# Fitting a nanobody to nuclear transport factor 2

How does a binder grip a surface where greasy side chains lie among charged and polar ones? Burying the first kind is favorable, while covering the others strips away water whose hydrogen bonds need replacing. A largely helical site on nuclear transport factor 2 poses this problem for a nanobody.

Target sequence: MAESPMWEQVGASFVHLYYRHFDADRVQLSALYTEASCLSWEGEQFQGKSAIMEKMLNLPFQKIQHSITSQDHQPAPDNCILSMVVGQLKVDEEPVMGFHQLFILKNMNDKWICTNDIFRLALYNFA

Starting nanobody: EVQLVESGGGLVQAGGSLRLSCAASGFKSRVPITDWYRQAPGKQRVVVASIAVYLIDEYSNSVKGRFTISRDNAKNTVYLQMNSLKPEDTAVYYCAAVEIIKYSRSREYWGQGTQVTVSS

Co-folded model of the target and the binder:
């Protein structure tokens, strides 16, 4: 069996579980953040688990589904993992939209925590 | 050829236990995560438990405390131990695995399912 690097295995597992929780029960995302975590959501900043979860739980839709198109994972300083996701999402009955999301993951007490999270819808300037 | 084969389903009285097995073969790359899903009659397929390399096992709220997911790497098999079964646990249970392949892409595989029926 081919052996992939640890950061690839952790990153892939994390993003799979992240979107499953996001799509099924966003309350579960709280376990992935700490008060040191930072989220940028379409350019708006949220600092700490409480602010991040307030944003996540107040998103204005009833149903969402994410689909990962591609993902990239790298080792980063201080034994962190950088994970980049490119994908598509569908909110309620709206047309499918592209998105990008970047995570920094850090192992804290044998848990992988998201310390940085940047989310953007894919917007086109020339099309 | 990649295969996931579930076994261990059956008919059981409420309060009873079953252990499901998901035997994997033919994977050429590491499988970072394996899930158990269930689909009750007329309902959507939903995840009940997940096991991932380097992450804590996860459970849906409806099964937390009653079901335990585990893995035997020597046998390439993932198990779902289901205790304190209730009639609402009646469903076809599926295992699913994600394989990370070249160029940052992933492939998802599904077993054919095993029926669990819990009678009162």
């Amino acid at each position: 069996m081919a052996e992939s690097p640890m950061w690839e295995q952790v990153g892939a597992s994390f993003v799979h579980l992240y979107y499953r929780h996001f799509d099924a029960d966003r309350v579960q995302l709280s376990a992935l953040y700490t008060e040191a975590s930072c989220l940028s959501w379409e350019g708006e900043q949220f600092q700490g688990k409480s602010a991040i979860m307030e944003k996540m739980l107040n998103l204005p839709f009833q149903k969402i589904q994410h689909s990962i198109t591609s993902q990239d994972h790298q080792p980063a300083p201080d034994n962190c993992i950088l994970s980049m996701v490119v994908g598509q999402l569908k909110v309620d009955e709206e047309p499918v939209m592209g998105f990008h999301q970047l995570f920094i993951l850090k192992n804290m007490n044998d848990k992988w925590i998201c310390t940085n999270d940047i989310f953007r819808l894919a917007l086109y300037n020339f099309a | 050829e990649v295969q996931l084969v579930e076994s261990g389903g059956g008919l059981v009285q409420a309060g009873g236990s079953l252990r499901l097995s998901c035997a994997a073969s033919g994977f050429k790359s590491r499988v970072p995560i394996t899930d158990w899903y269930r689909q009750a009659p007329g309902k959507q397929r939903v995840v009940v438990a997940s096991i991932a390399v380097y992450l804590i096992d996860e459970y849906s709220n409806s099964v937390k405390g009653r079901f335990t997911i585990s893995r035997d790497n020597a046998k390439n098999t993932v198990y779902l131990q289901m205790n304190s079964l209730k009639p609402e646990d009646t469903a076809v249970y599926y295992c699913a695995a994600v394989e990370i392949i070249k160029y940052s892409r992933s492939r998802e595989y599904w077993g054919q399912g095993t029926q669990v029926t819990v009678s009162s």

All structures and outcomes here are predictions from a structural model, unverified by experiment. Numbering is sequential along each chain and follows no antibody scheme. Each mutant is compared with the working design, the best so far.

## 1. Mutant Y54N

Problem: Will the target be bound less tightly after Y54N in CDR2?

Solution: Yes, less tightly, by prediction. The binder's Tyr54 rests against target Met6, Gln9 and Val10. Asparagine is smaller and more polar, so it probably cannot replace the ring's packing, although the mutant has no reliable pose to confirm this. Tyr54 stays.

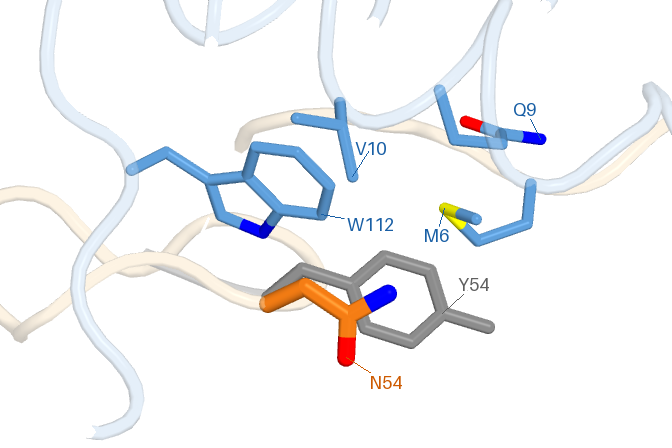
Y54N beside target Met6, Gln9, Val10 and Trp112, with the old side chain gray, the new one orange and target residues blue. Throughout, dashed lines are the polar contacts of just the one model drawn; a bond that most other predictions lack is treated as absent in the text.

## 2. Mutant S104T

Problem: Does S104T in CDR3 strengthen or weaken the complex?

Solution: It is predicted to do neither. Threonine preserves serine's hydrogen bonds to the backbone of target Gln71 and adds packing against Gln71 and Asp72. Elsewhere, binder Ile56 loses touch with target Lys111. With no net benefit, Ser104 stays.

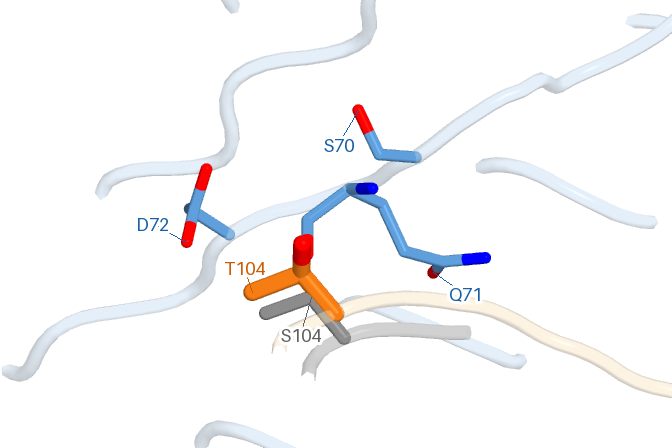
S104T beside target Ser70, Gln71 and Asp72.

## 3. Mutant S50Q

Problem: Could you say whether S50Q in CDR2 is likely to hurt the interaction?

Solution: Yes, it is expected to hurt. Binder Ser50 hydrogen-bonds to target Arg20. Glutamine can form such bonds too, but may be too long for this space; its pose is too uncertain to tell. Ser50 is kept.

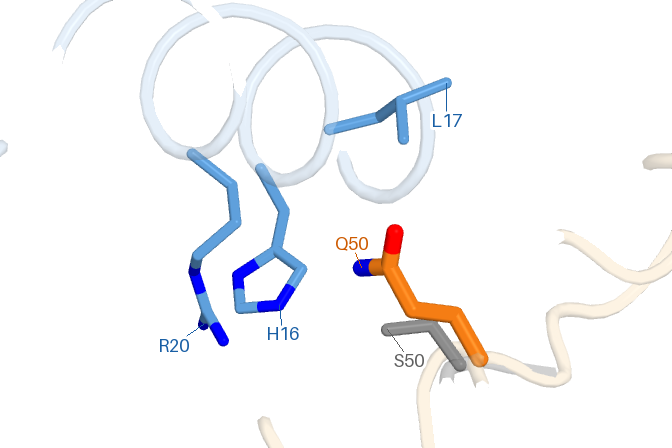
S50Q near target His16, Leu17 and Arg20.

## 4. Mutant V53I

Problem: How does V53I in CDR2 stack up against the working design?

Solution: It falls behind in predicted binding. Binder Val53 only grazes target Gln9 and Ser13, and the mutant cannot be placed with confidence, so the contacts do not explain the cost of an extra carbon. Val53 remains.

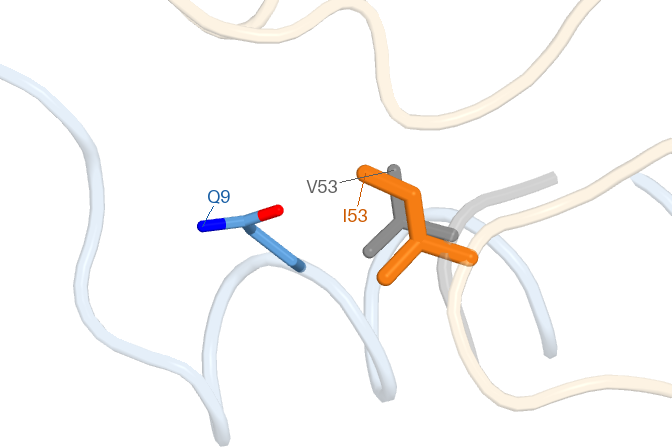
V53I near target Gln9.

## 5. Mutant S50D

Problem: Is S50D likely to be harmful to binding?

Solution: Yes, the predicted harm is large. Aspartate might seem a natural partner for target Arg20, to which binder Ser50 hydrogen-bonds, yet no dependable pose emerges. Binder Asp35 already pairs with that arginine, so another negative charge nearby may bring repulsion and be costly to bury. The substitution is dropped.

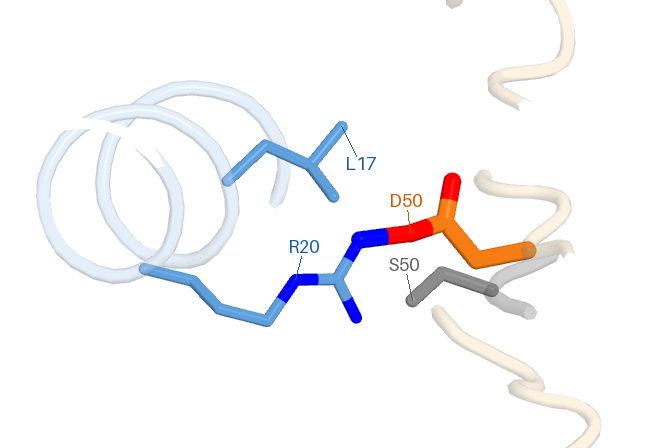
S50D near target Leu17 and Arg20.

## 6. Mutant I56A

Problem: Rate I56A in CDR2: helps, hurts, or neutral?

Solution: It helps predicted binding. Binder Ile56 leans on target Lys111, whereas alanine makes no lasting contact. Elsewhere, binder Glu58 gains a salt bridge to target Arg20, and binder Ile100 reaches target Gln71. Removing bulk may let the rest of the interface settle. I56A enters the working design.

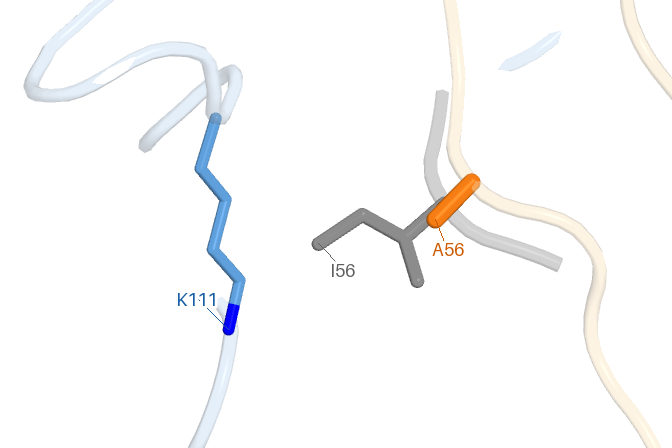
I56A near target Lys111.

## 7. Mutant A52S

Problem: Will the target be bound less tightly after A52S in CDR2?

Solution: No, the modelled grip is about equally tight. Binder Ala52 just brushes target Ser13, and serine finds no steady partner. The pose shifts: binder Tyr37 hydrogen-bonds to target Arg20, and binder Leu55 meets target Phe14 and Leu17, while Arg30 and Pro32 in CDR1 lose packing. These changes seem to cancel, and Ala52 stays.

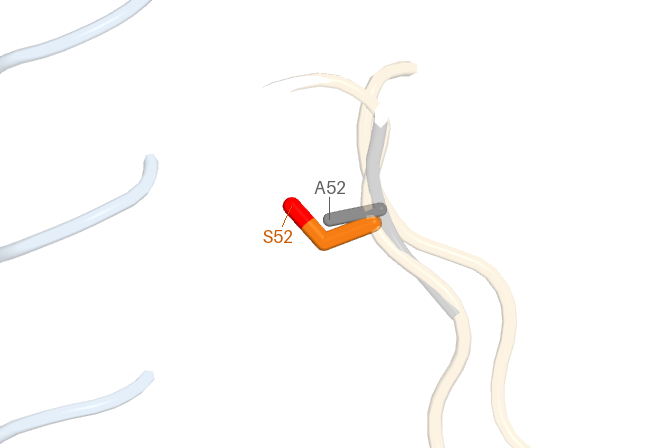
A52S with the old binder laid onto the new pose and no target residue near enough to draw.

## 8. Mutant D35Y

Problem: Does D35Y in CDR1 strengthen or weaken the complex?

Solution: It greatly weakens the predicted complex. Binder Asp35 forms a hydrogen bond with target His16 and a salt bridge with Arg20. Tyrosine removes the charge and probably crowds this polar spot, though there is no trustworthy pose to inspect. Asp35 is retained.

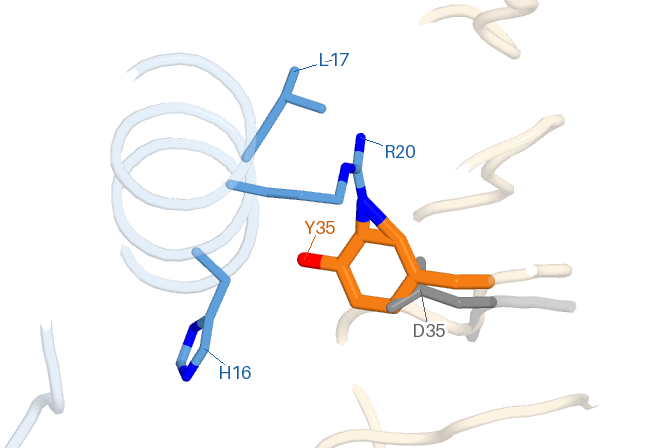
D35Y beside target His16, Leu17 and Arg20.

## 9. Mutant E58N

Problem: Would you expect E58N in CDR2 to hurt the interaction?

Solution: Yes, it is predicted to hurt. Like glutamate, asparagine touches target Leu17 and hydrogen-bonds to His21, but it cannot keep the salt bridge to Arg20. Binder Tyr37 gains packing on that arginine, while binder Arg30 and Ile100 lose some of theirs. The charge is apparently given up for too little in return, so the substitution is dropped.

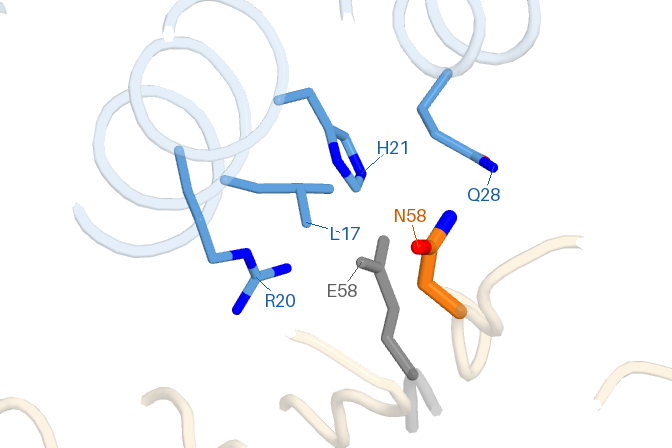
E58N among target Leu17, Arg20, His21 and Gln28.

## 10. Mutant S50Q with Ala56

Problem: How does S50Q compare with the working design now that both carry I56A?

Solution: It lies far behind in computed binding. Glutamine presses against target Arg20 without serine's hydrogen bond. Binder Pro32 also loses its hold on target Ala12 and Ser13, and binder Ile33 leaves target Leu17. This suggests that the longer side chain pries CDR1 away from the helix. Ser50 again stays.

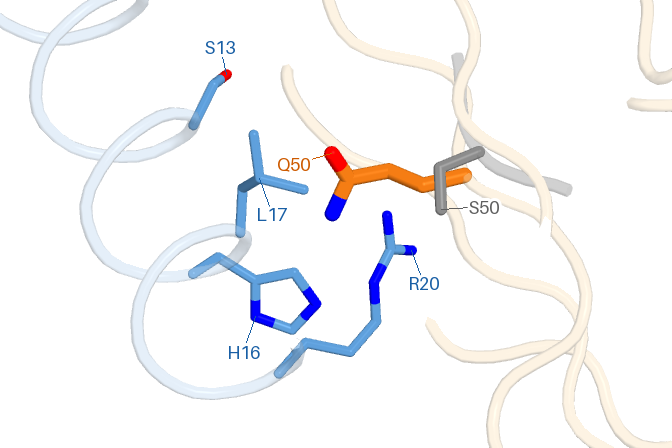
S50Q beside target Ser13, His16, Leu17 and Arg20.

## 11. Mutant L55F

Problem: Is L55F in CDR2 likely to be harmful to binding?

Solution: No, it is predicted to be beneficial. Binder Leu55 contacts target Ser13 and Trp112; phenylalanine keeps these and also reaches Val10, Phe14 and Leu17. The pose shifts, and binder Pro32 lets go of target Gln9, Ala12 and Ser13. The broad ring seems to fill this mostly hydrophobic patch well enough to outweigh that loss. L55F is carried forward.

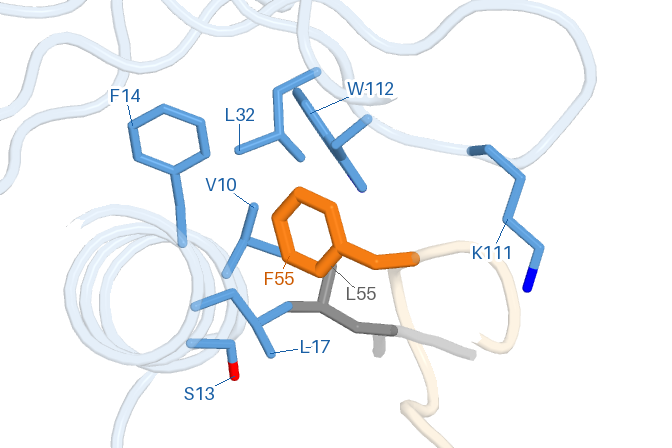
L55F among target Val10, Ser13, Phe14, Leu17, Leu32 and Trp112.

## 12. Mutant S104D

Problem: Rate S104D: helps, hurts, or neutral?

Solution: The prediction is neutral. Binder Ser104 now simply rests on target Gln71. Aspartate also reaches target His73, but lies near the like charges of Glu8 and Asp72. Binder Val53 gains a backbone hydrogen bond to target Lys111, while binder Glu58 loses its salt bridge. Gains and penalties plausibly balance, and Ser104 remains.

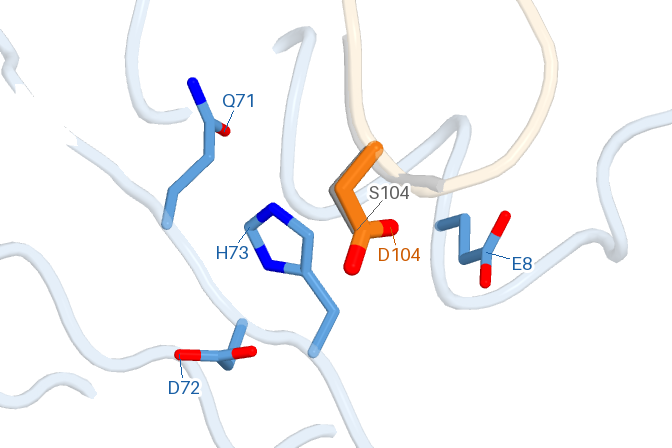
S104D near target Glu8, Gln71, Asp72 and His73.

## 13. Mutant E58L

Problem: Will the target be bound less tightly after E58L?

Solution: No, far more tightly, by prediction. Leucine gives up glutamate's salt bridge to target Arg20 and hydrogen bond to His21, and lies against Leu17 and His21. Its neighbors change partners: binder Ser50 switches its hydrogen bond from Arg20 to His21, binder Tyr37 bonds to Arg20, and binder Val47 meets His21. Binder Asp35 loses its salt bridge, and binder Arg30 its packing on target Gln9.

Asparagine also removes the charge and fares worse, so the benefit probably comes from leucine's nonpolar surface and the rearrangement around it. E58L joins the working design.

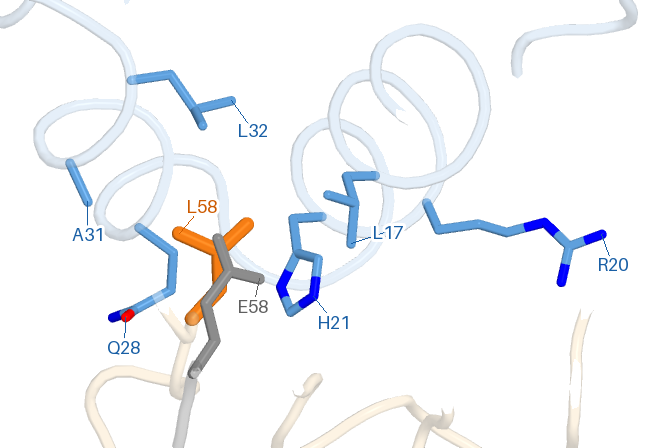
E58L among target Leu17, Arg20, His21, Gln28, Ala31 and Leu32.

## 14. Mutant S50G

Problem: Does S50G strengthen or weaken the complex?

Solution: It weakens the modelled complex. Glycine lacks the hydroxyl that bonds to target His21 and scarcely reaches that residue. Binder Ile33 also parts from target Leu17, and new contacts by binder Arg30, Leu58 and Ser104 apparently fail to compensate. Smallness alone seems insufficient here, and Ser50 is kept.

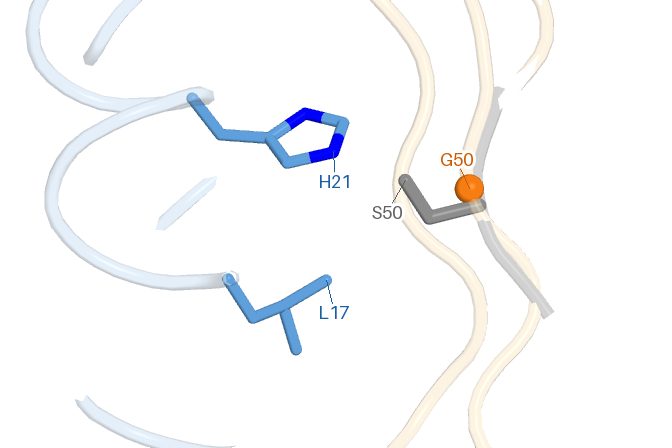
S50G near target Leu17 and His21.

## 15. Mutant Y54F

Problem: Could you say whether Y54F is likely to hurt the interaction?

Solution: No, the predicted interaction stays about the same. Either ring lies against target Gln9, Val10 and Trp112, and the main-chain hydrogen bond with Trp112 survives, although binder Tyr103 loses its backbone bond to target Glu8. Together with Y54N, this suggests that the ring matters and its hydroxyl is dispensable. Tyr54 stays.

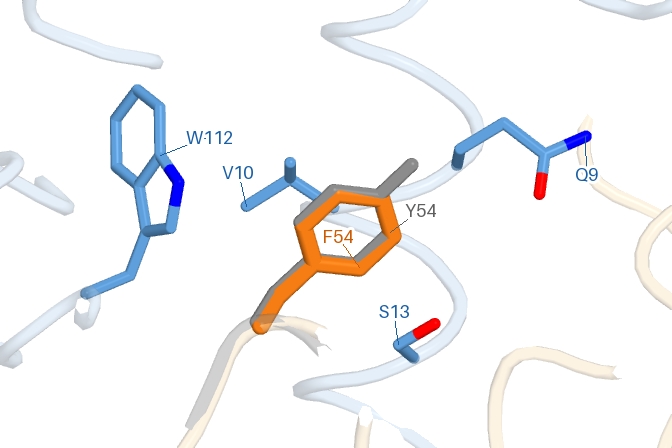
Y54F beside target Gln9, Val10, Ser13 and Trp112.

## What this target wants

The best design carries I56A, L55F and E58L, all in CDR2, and is predicted to bind far better than the starting nanobody.

Final sequence: EVQLVESGGGLVQAGGSLRLSCAASGFKSRVPITDWYRQAPGKQRVVVASIAVYFADLYSNSVKGRFTISRDNAKNTVYLQMNSLKPEDTAVYYCAAVEIIKYSRSREYWGQGTQVTVSS

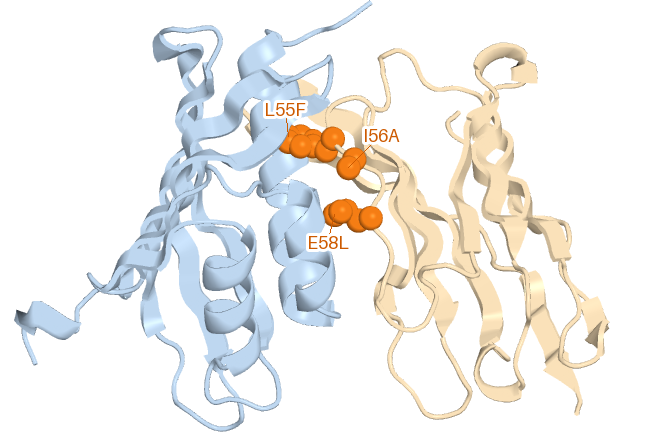
The final complex, with the target pale blue, the binder pale orange and side chains that differ from the start as orange spheres.

The predictions favor an interface built on hydrophobic packing by CDR2. That means an aromatic ring at binder position 54 against target Gln9, Val10 and Trp112, phenylalanine at 55 reaching target Phe14, Leu17 and Leu32, and leucine at 58 against target Leu17 and His21. At 56, alanine is preferred to isoleucine despite giving up a contact.

Polar partners complete the confidently modelled final interface. Binder Asp35 hydrogen-bonds to target His16, and binder Ser50 to target His21, where a small side chain with a hydroxyl appears to suit best. Binder Tyr37 and Glu108 engage target Arg20, while binder Ile33, Val98 and Ile100 line the helix, though no substitution tests these positions.

The predictions tolerate serine at 52 and threonine or aspartate at 104. They argue against tyrosine at 35, isoleucine at 53, asparagine at 54 or 58, and glutamine, aspartate or glycine at 50.